# Nanobody edits against a fatty acid synthase-like protein

The target is a fatty acid synthase-like protein from Wasmannia auropunctata, possibly a single domain of it.

Target sequence: LDNHILAYRRYYCHKDKSYIILGGLGGFGLELTDWLIFRGARNVVLISRTGIKNGYQRMKVQLWKSYGVNVLIIKDIDVANIQDCEYLLRTAEKEGPVDAIFNLGVVLKDSVLKNQTAETFAESF

Starting nanobody, numbered sequentially along the chain: QVQLVESGGGLVQAGGSLRLSCAASGFSVSTNRMAWYRQAPGKEREWVAAINPGGGNPKYADSVKGRFTISRDNAKNTVYLQMNSLKPEDTAVYYCYVRLDLEYWGQGTQVTVSA

The predicted pose of the binder on its target:
């Protein structure tokens, strides 16, 4: 299963902005979140259907918080529903201006989701 | 049960200082982003300051940068807002805020800055 998020080597995250990751507690979501934090992110909003459900997820979230990262977990966002998207964006803005949205629930077989998912995610769907 | 109790508000002359406290219970301030908001009569609630878990990363609204300082005392599970060089436009009810599974707000503490 190839879920690809394009990460250019010059991509830098801003400590005062927020980063939304759909599917953020999944295996790739945890790795992408690590990478964003390595690149400077300090406010991450992870969307998950179930929330934390295993010890590895809990350990990662606790570790990120120990680094000074604000980790917010939001359950049950339906990206096809405009009210859910508005709620998500409004909620994430309280954690810092939204800089990027990563949709890990989309499988790209032959292309890259780079700038399309980072700018206007709700309108791209 | 999650509770946030603000204190330290009052009446102060312009140019003066106040220190607000937010005593938290039911969760740890050390592992959660804590924030202060304020609401003046007839206006929307606006963000003032926030502090991230761990080592912090304090952030401020442009209108208060350089005058306000957010901090916390993990042993007391308390968040502070030191407000210096107060102006009449800082007059508002100040609220402590945390987002856990739900949003939690304190009842607020009134700050009034007279000219």
């Amino acid at each position: 299963l190839d879920n690809h998020i394009l990460a250019y080597r010059r991509y830098y995250c801003h400590k005062d902005k927020s980063y939304i990751i759909l599917g953020g507690l999944g295996g790739f979501g945890l790795e992408l979140t690590d990478w964003l934090i390595f690149r400077g992110a300090r406010n991450v909003v992870l969307i998950s259907r179930t929330g934390i459900k295993n010890g590895y997820q809990r350990m990662k979230v606790q570790l990120w918080k120990s680094y000074g990262v604000n980790v917010l977990i939001i359950k049950d966002i339906d990206v096809a529903n405009i009210q859910d998207c508005e709620y998500l964006l409004r909620t994430a803005e309280k954690e810092g201006p939204v800089d990027a949205i990563f949709n890990l629930g989309v499988v790209l077989k032959d292309s890259v989701l780079k700038n399309q998912t980072a700018e206007t995610f709700a309108e791209s769907f | 049960q999650v509770q946030l109790v603000e204190s330290g508000g009052g009446l102060v002359q312009a140019g003066g200082s106040l220190r607000l406290s937010c005593a938290a219970s039911g969760f740890s301030v050390s592992t959660n982003r804590m924030a202060w908001y304020r609401q003046a009569p007839g206006k929307e609630r606006e963000w003032v300051a926030a502090i991230n878990p761990g080592g912090g990363n304090p952030k401020y609204a442009d209108s208060v940068k350089g005058r306000f300082t957010i901090s916390r005392d993990n042993a007391k599970n308390t968040v502070y807002l030191q407000m210096n060089s107060l102006k009449p436009e800082d007059t508002a009810v100040y609220y402590c805020y945390v987002r856990l599974d739900l949003e939690y707000w304190g009842q607020g503490t009134q700050v009034t800055v007279s000219a």

All structures and binding outcomes here are computed predictions, with no affinity measurements behind them.

## CDR1 and CDR2 around target Lys65 and Gly68

What p.Pro53Ala does to predicted binding, relative to the starting design, is reduce it sharply. The binder's Pro53, in CDR2, rests against target Lys65, Val69 and Asn70, where a helix leads through a loop into a strand. With alanine, the complex cannot be modelled reliably. Proline probably supplies both a fitted surface and a stiffened backbone, and it stays.

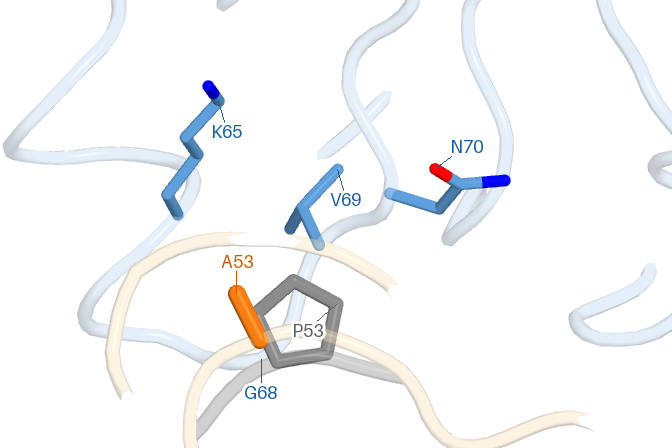
The p.Pro53Ala edit beside target Lys65, Gly68, Val69 and Asn70, with the old side chain gray, the new one orange and target residues blue. Dashes in these pictures mark polar contacts in a single prediction; only those that persist from model to model count as bonds in the text.

The p.Thr31Asn mutant should bind the target more tightly than the starting design. Threonine and asparagine at this CDR1 position both form a backbone hydrogen bond to target Lys65, so the contacts leave the gain unexplained. This mutant becomes the best design so far.

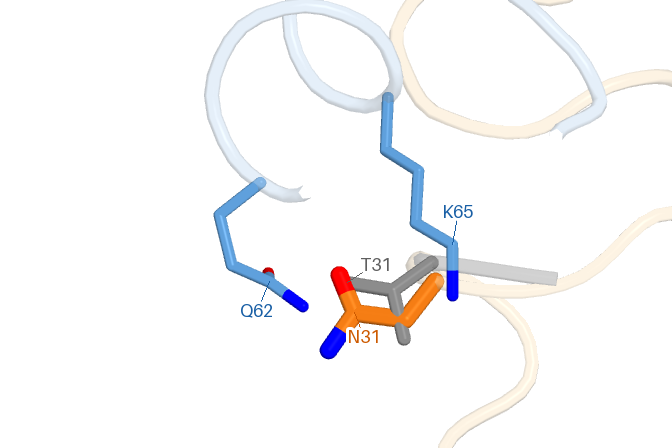
The p.Thr31Asn edit near target Gln62 and Lys65.

The sequence containing p.Asn31Met is predicted to bind about as tightly as the best design so far. Methionine preserves the backbone hydrogen bond and also lays its flexible side chain against target Lys65. The added contact brings no evident benefit, and Asn31 is retained.

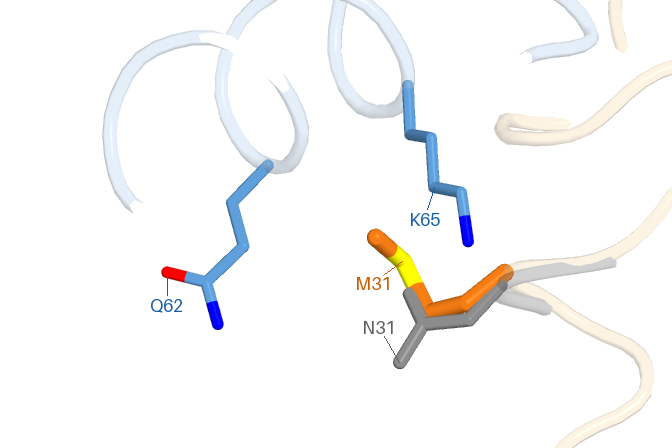
The p.Asn31Met edit near target Gln62 and Lys65.

If you make p.Gly55Ile in this binder, predicted binding goes up. Gly55, in CDR2, only grazes target Gly68, whereas isoleucine reaches target Tyr67, whose aromatic ring is a natural partner for a hydrocarbon side chain. Binder Asn52 and Asn57 gain contacts with target Gly68, while binder Arg33 and Asn52 lose hydrogen bonds to target Asn43, and Arg33 loses another to the target's Glu95 backbone. The new hydrophobic contact plausibly outweighs these losses. Ile55 is carried forward.

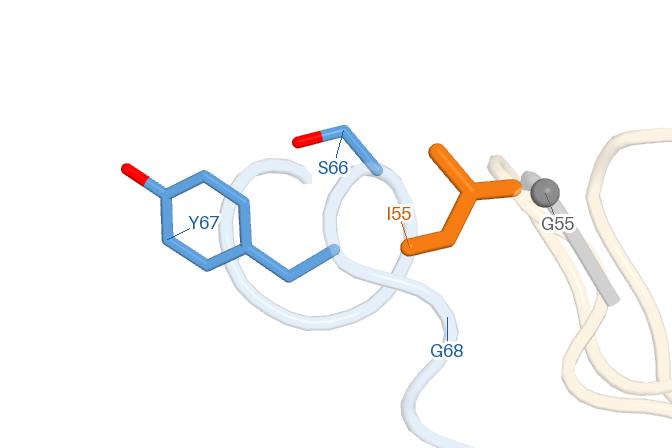
The p.Gly55Ile edit beside target Ser66, Tyr67 and Gly68.

The modelled interaction between the target and the p.Asn52Phe mutant suffers severely. The binder's Asn52, in CDR2, hydrogen-bonds to the backbone of target Arg42 and Gly68 and lies against Gly68 and Asn70. The mutant yields no trustworthy arrangement of the two chains. A bulky ring that cannot make those bonds seems poorly suited to this polar site, and Asn52 stays.

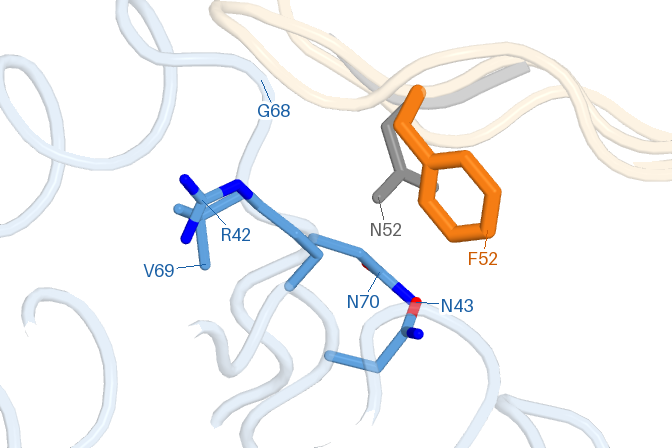
The p.Asn52Phe mutant laid onto the earlier design's pose, with target Arg42, Asn43, Gly68, Val69 and Asn70.

## The target's Lys94 and Lys65 helices

The effect of p.Arg33Lys on predicted binding, relative to the best design so far, is to reduce it. Arg33, in CDR1, touches target Asn70 and Glu95, forms a salt bridge with Glu95 and hydrogen-bonds to the Lys94 backbone. Lysine keeps the salt bridge and the Asn70 contact but loses the rest, and binder Tyr97 and Glu103 no longer rest against target Lys94. Charge alone appears insufficient: arginine's broad guanidinium group can engage several partners at once. Arg33 is kept.

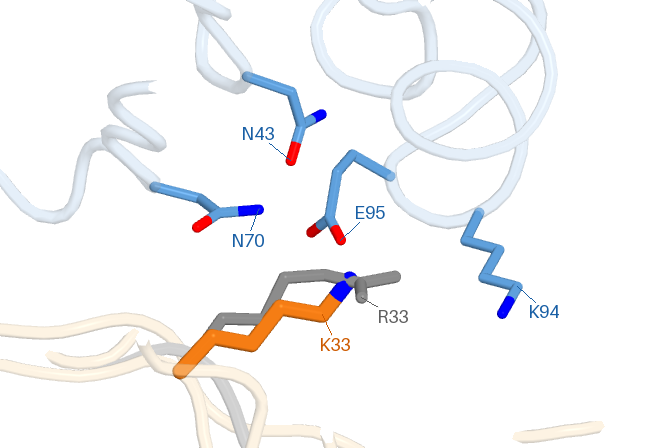
The p.Arg33Lys edit among target Asn43, Asn70, Lys94 and Glu95.

The p.Tyr97Asp mutant should bind far less tightly than the best design so far. Tyr97, at the base of CDR3, lies against target Lys94, but aspartate makes no lasting contact despite its complementary charge. Binder Glu103 loses its packing with that lysine too. Binder Arg99 trades its hydrogen bond to target Tyr87 for contact with Thr91 and a salt bridge with Glu95, coming close to the like charge of Lys94. The loss of the ring seems to unsettle the whole patch, and the edit is dropped.

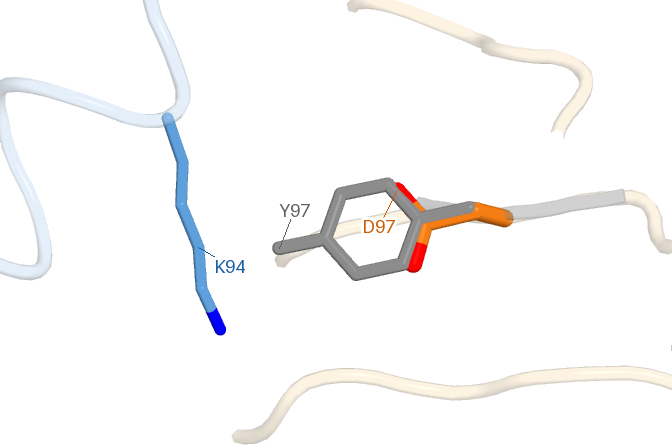
The p.Tyr97Asp edit beside target Lys94.

The sequence containing p.Gly54Ala is predicted to bind more loosely. In CDR2, the backbone of Gly54 hydrogen-bonds to the backbone of target Lys65. Alanine touches target Ser66 instead, while binder Ile55 leaves target Tyr67 and binder Asn52 loses its packing with target Gly68 and Asn70. Binder Arg33 and Asn52 regain their bonds to target Asn43, but this does not compensate. Even a methyl group appears to displace the loop, so Gly54 remains.

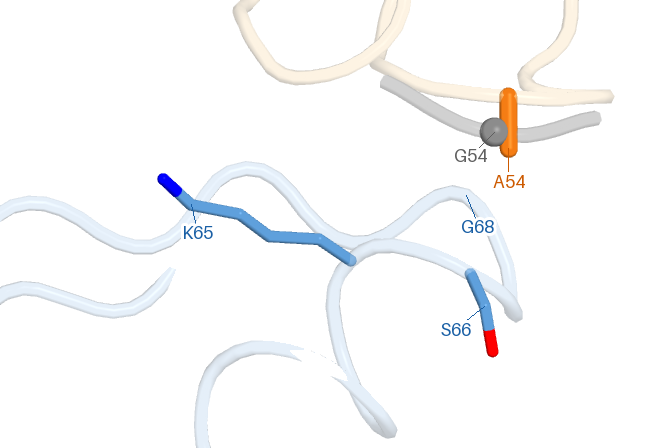
The p.Gly54Ala edit near target Lys65, Ser66 and Gly68.

With p.Tyr97Gln in the binder, predicted binding goes down steeply. The tyrosine ring that meets target Lys94 gives way to a flexible amide, and no dependable model of the complex emerges. Since this replacement is neutral, the aspartate result is unlikely to reflect charge alone. Tyr97 is retained.

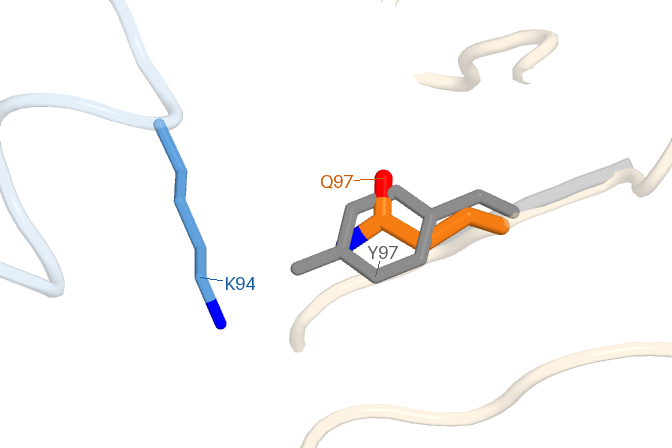
The p.Tyr97Gln edit beside target Lys94.

The computed interaction between the target and the p.Asn31Leu mutant suffers. Leucine keeps the backbone hydrogen bond to target Lys65, as every residue tried here does, so the contacts do not account for the decline. Nor is hydrophobicity a sufficient explanation, because methionine is tolerated. Asn31 stays.

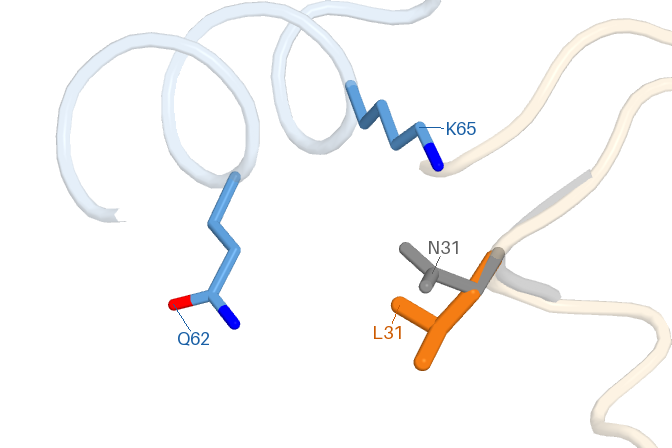
The p.Asn31Leu edit near target Gln62 and Lys65.

What p.Tyr97His does to predicted binding is reduce it greatly. The smaller, more polar ring fails to maintain contact with target Lys94, and binder Glu103 loses its packing there as well. Binder Arg33 exchanges its bond to the target's Lys94 backbone for bonds to Asn43 and the Glu95 backbone, while binder Arg99 approaches the positive charge of Lys94. Aromatic character by itself is apparently not enough, and the edit is discarded.

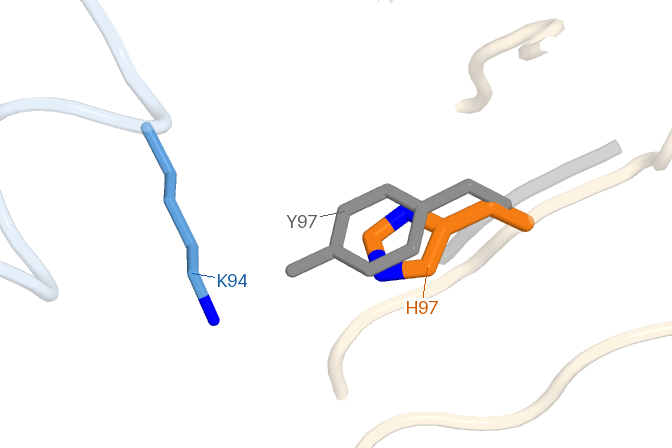
The p.Tyr97His edit beside target Lys94.

## The CDR2 loop

The p.Gly56Ser mutant should bind much less tightly than the best design so far. Gly56 merely brushes target Gly68, yet with serine the binder cannot be placed on the target with any certainty. So slight a contact does not explain the loss. Glycine may instead permit a backbone conformation that other residues resist, and it is kept.

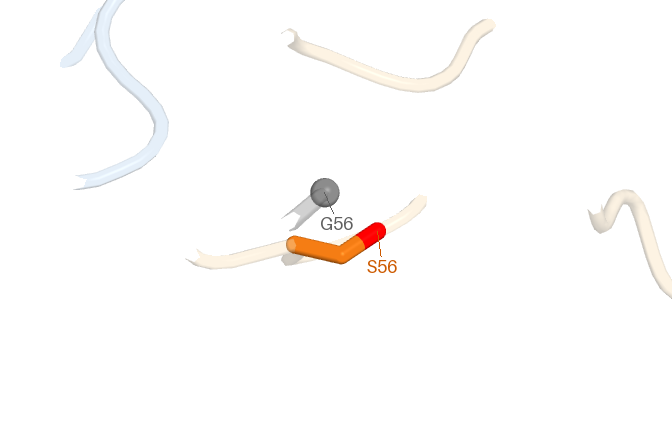
The p.Gly56Ser mutant laid onto the earlier design's pose, with no target residue close enough to be drawn.

The sequence containing p.Asn52Leu is predicted to bind far more loosely. Leucine is close to asparagine in size and shape, but its side chain cannot hydrogen-bond to the backbone of target Arg42 and Gly68. As with phenylalanine, the binding mode becomes uncertain. Together, these mutants suggest that the polar amide matters beyond simply fitting the space, and Asn52 remains.

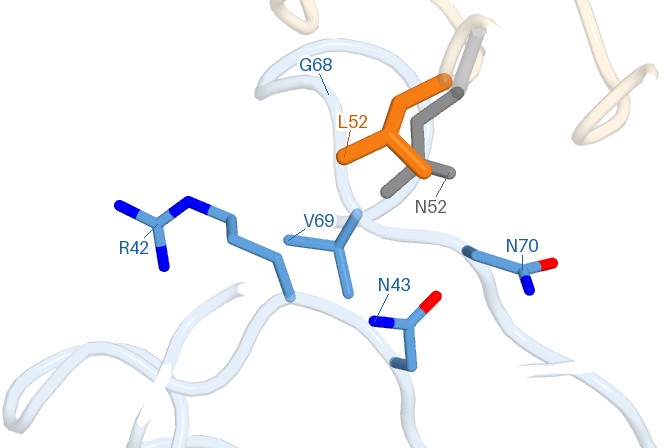
The p.Asn52Leu edit among target Arg42, Asn43, Gly68, Val69 and Asn70.

If you make p.Gly54Leu, predicted binding falls a long way. Leucine introduces a large side chain where the binder's backbone bonds directly to that of target Lys65, and no convincing complex results. The decline is greater than with alanine, consistent with a site that has little room to spare. Gly54 stays.

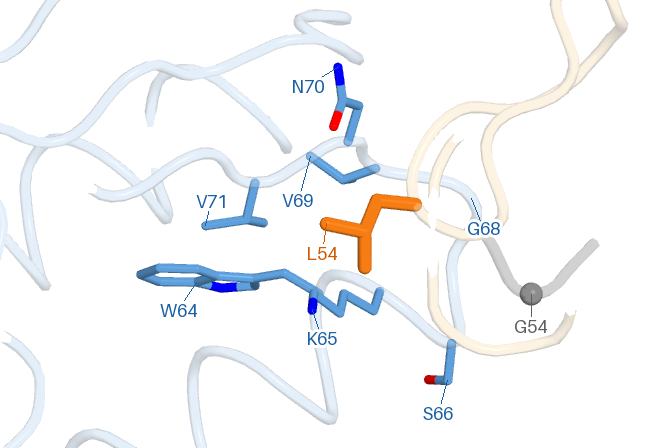
The p.Gly54Leu mutant laid onto the earlier design's pose, with target Trp64, Lys65, Ser66, Gly68 and neighbouring residues.

The modelled interaction between the target and the p.Asn57Glu mutant benefits. Asn57 hydrogen-bonds to the backbone of target Gly68, whereas glutamate has no persistent partner. Binder Arg33 and Asn52 recover their hydrogen bonds to target Asn43, although Asn52 loses its packing with target Gly68. Those recovered bonds might help, but they also appear in the less favorable p.Gly54Ala mutant, so the cause remains unclear. Glu57 joins the best design so far.

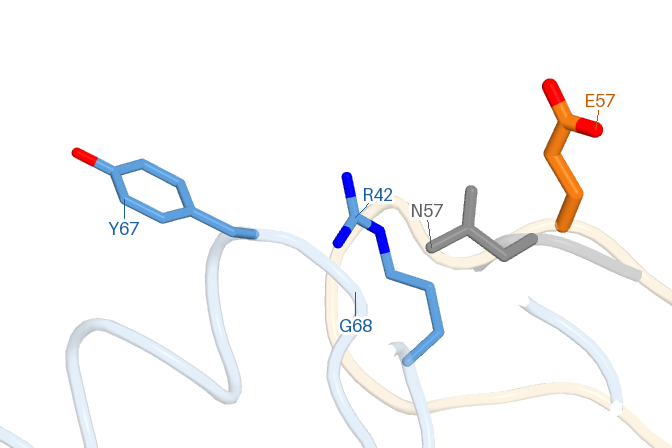
The p.Asn57Glu edit near target Arg42, Tyr67 and Gly68.

## Contacts around target Glu95, Asp16 and Leu72

What p.Arg33Ser + p.Lys59Asn does to predicted binding, relative to the best design so far, is reduce it drastically. Ser33 still touches target Asn70 but loses arginine's hydrogen bond to Asn43 and its packing and salt bridge with Glu95. Binder Asn52 also releases target Asn43. In CDR2, Asn59 stays against target Asp16, hydrogen-bonding to its side chain where lysine bonded to its backbone. Losing Arg33 is a plausible cause, given the earlier p.Arg33Lys result, but this mutant cannot separate the two edits. Neither is kept.

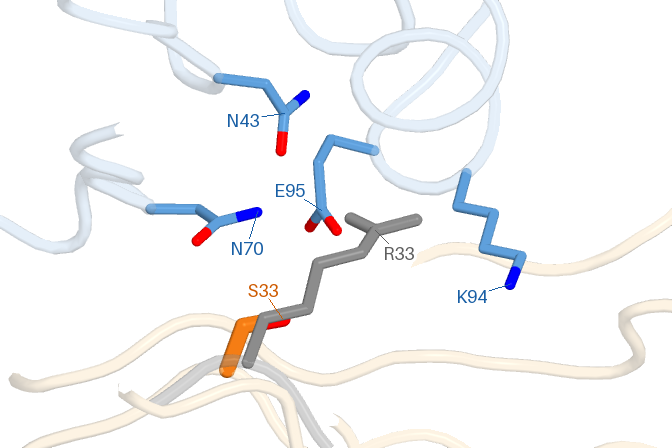
The p.Arg33Ser edit among target Asn43, Asn70, Lys94 and Glu95.

The p.Tyr97Phe mutant should bind less tightly than the best design so far. Removing the hydroxyl leaves a ring that only skims target Lys94. The penalty is milder than with aspartate, glutamine or histidine, suggesting that the six-membered ring does much of the work while the hydroxyl extends or positions the contact. Tyr97 is retained.

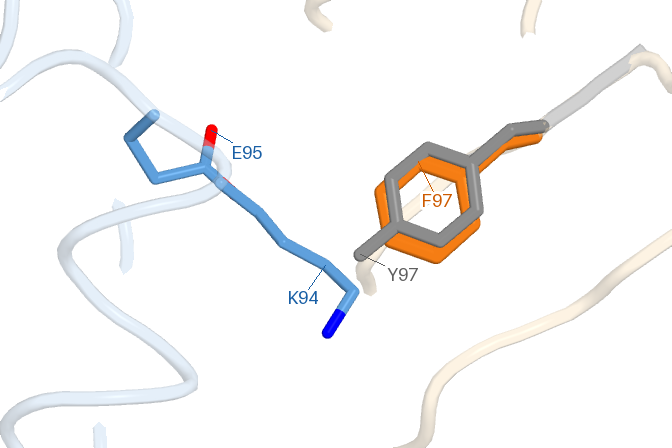
The p.Tyr97Phe edit near target Lys94 and Glu95.

The sequence containing p.Arg99Tyr + p.Leu102Arg, both in CDR3, is predicted to bind more tightly. Like the arginine it replaces, Tyr99 touches target Leu72 and hydrogen-bonds to Tyr87, but it also covers Ile74 and Thr91. A ring tipped with a hydroxyl suits this largely nonpolar patch between a strand and a helix. Neither leucine nor arginine at binder position 102 holds a contact, and binder Lys59 loses its bond to the target's Asp16 backbone. The broader packing may explain the gain, although neither edit is tested alone. Both are carried forward.

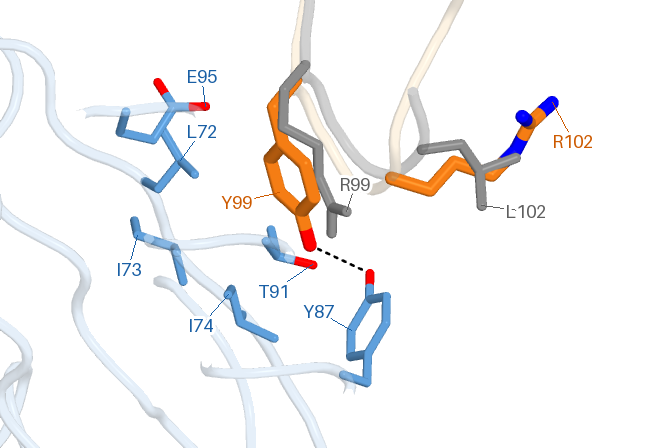
The p.Arg99Tyr + p.Leu102Arg edits with target Leu72, Ile73, Ile74, Tyr87, Thr91 and Glu95.

With p.Tyr99Pro in this binder, predicted binding goes down sharply. Proline touches target Leu72 and Glu95 but gives up Ile74, Thr91 and the hydrogen bond to Tyr87. Binder Arg33 also loses its bond to the target's Lys94 backbone, although binder Asn52 gains contact with target Asn70. Proline is probably too short to span the patch and may also distort CDR3. Tyr99 stays.

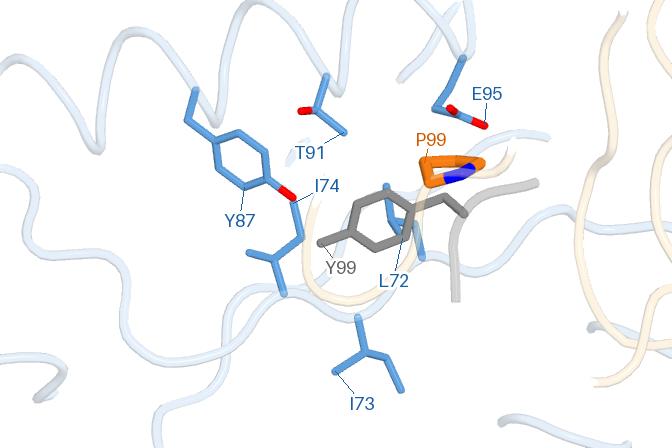
The p.Tyr99Pro edit with target Leu72, Ile73, Ile74, Tyr87, Thr91 and Glu95.

## The assembled interface

The best design overall carries p.Thr31Asn + p.Gly55Ile + p.Asn57Glu + p.Arg99Tyr + p.Leu102Arg. It is predicted to bind far better than the starting nanobody, and its interface is modelled with confidence.

Final sequence: QVQLVESGGGLVQAGGSLRLSCAASGFSVSNNRMAWYRQAPGKEREWVAAINPGIGEPKYADSVKGRFTISRDNAKNTVYLQMNSLKPEDTAVYYCYVYLDREYWGQGTQVTVSA

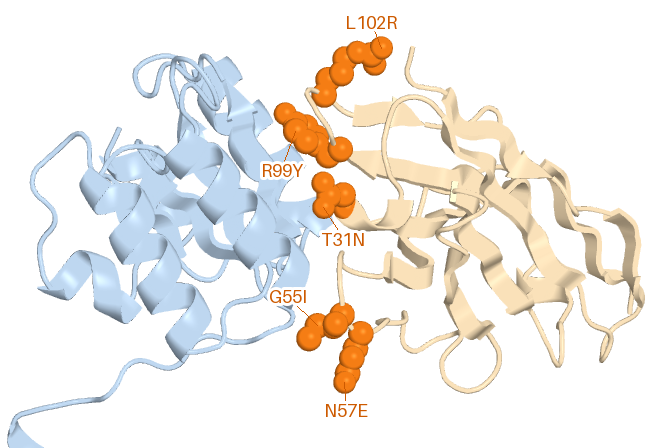
The final complex, with the target pale blue, the binder pale orange and the side chains that differ from the start shown as orange spheres.

Around the target's Lys65 to Asn70 segment, the predictions favor a closely fitted CDR2. Binder Asn52 supplies an amide for the target's Arg42 and Gly68 backbone and for Asn43, Pro53 provides a rigid contact surface, and Ile55 offers a hydrophobic side chain to target Tyr67. Hydrophobic replacements at binder position 52, alanine at 53 and side chains in place of Gly54 or Gly56 are best avoided.

Along the target helix bearing Lys94 and Glu95, the predictions favor arginine at binder position 33, combining a salt bridge with hydrogen bonds, and tyrosine at 97, which no tested substitute matches. Binder Glu103 and framework Trp105 also contact target Lys94, though neither is varied. Binder position 99 appears to need a long side chain that reaches from target Leu72 to Tyr87, as tyrosine does and proline does not.

The remaining preferences are less well explained. Binder Asn31 bonds to target Gln62 as well as Lys65 in the final model, yet methionine serves about equally when tested. Binder Lys59 forms a salt bridge with target Asp16 but is never changed alone, and Glu57 and Arg102 lack stable target contacts. The predictions most clearly favor preserving the compact CDR2 turn, Arg33 and Tyr97, while extending nonpolar contact toward target Tyr67 and, more tentatively, the Leu72 and Ile74 patch.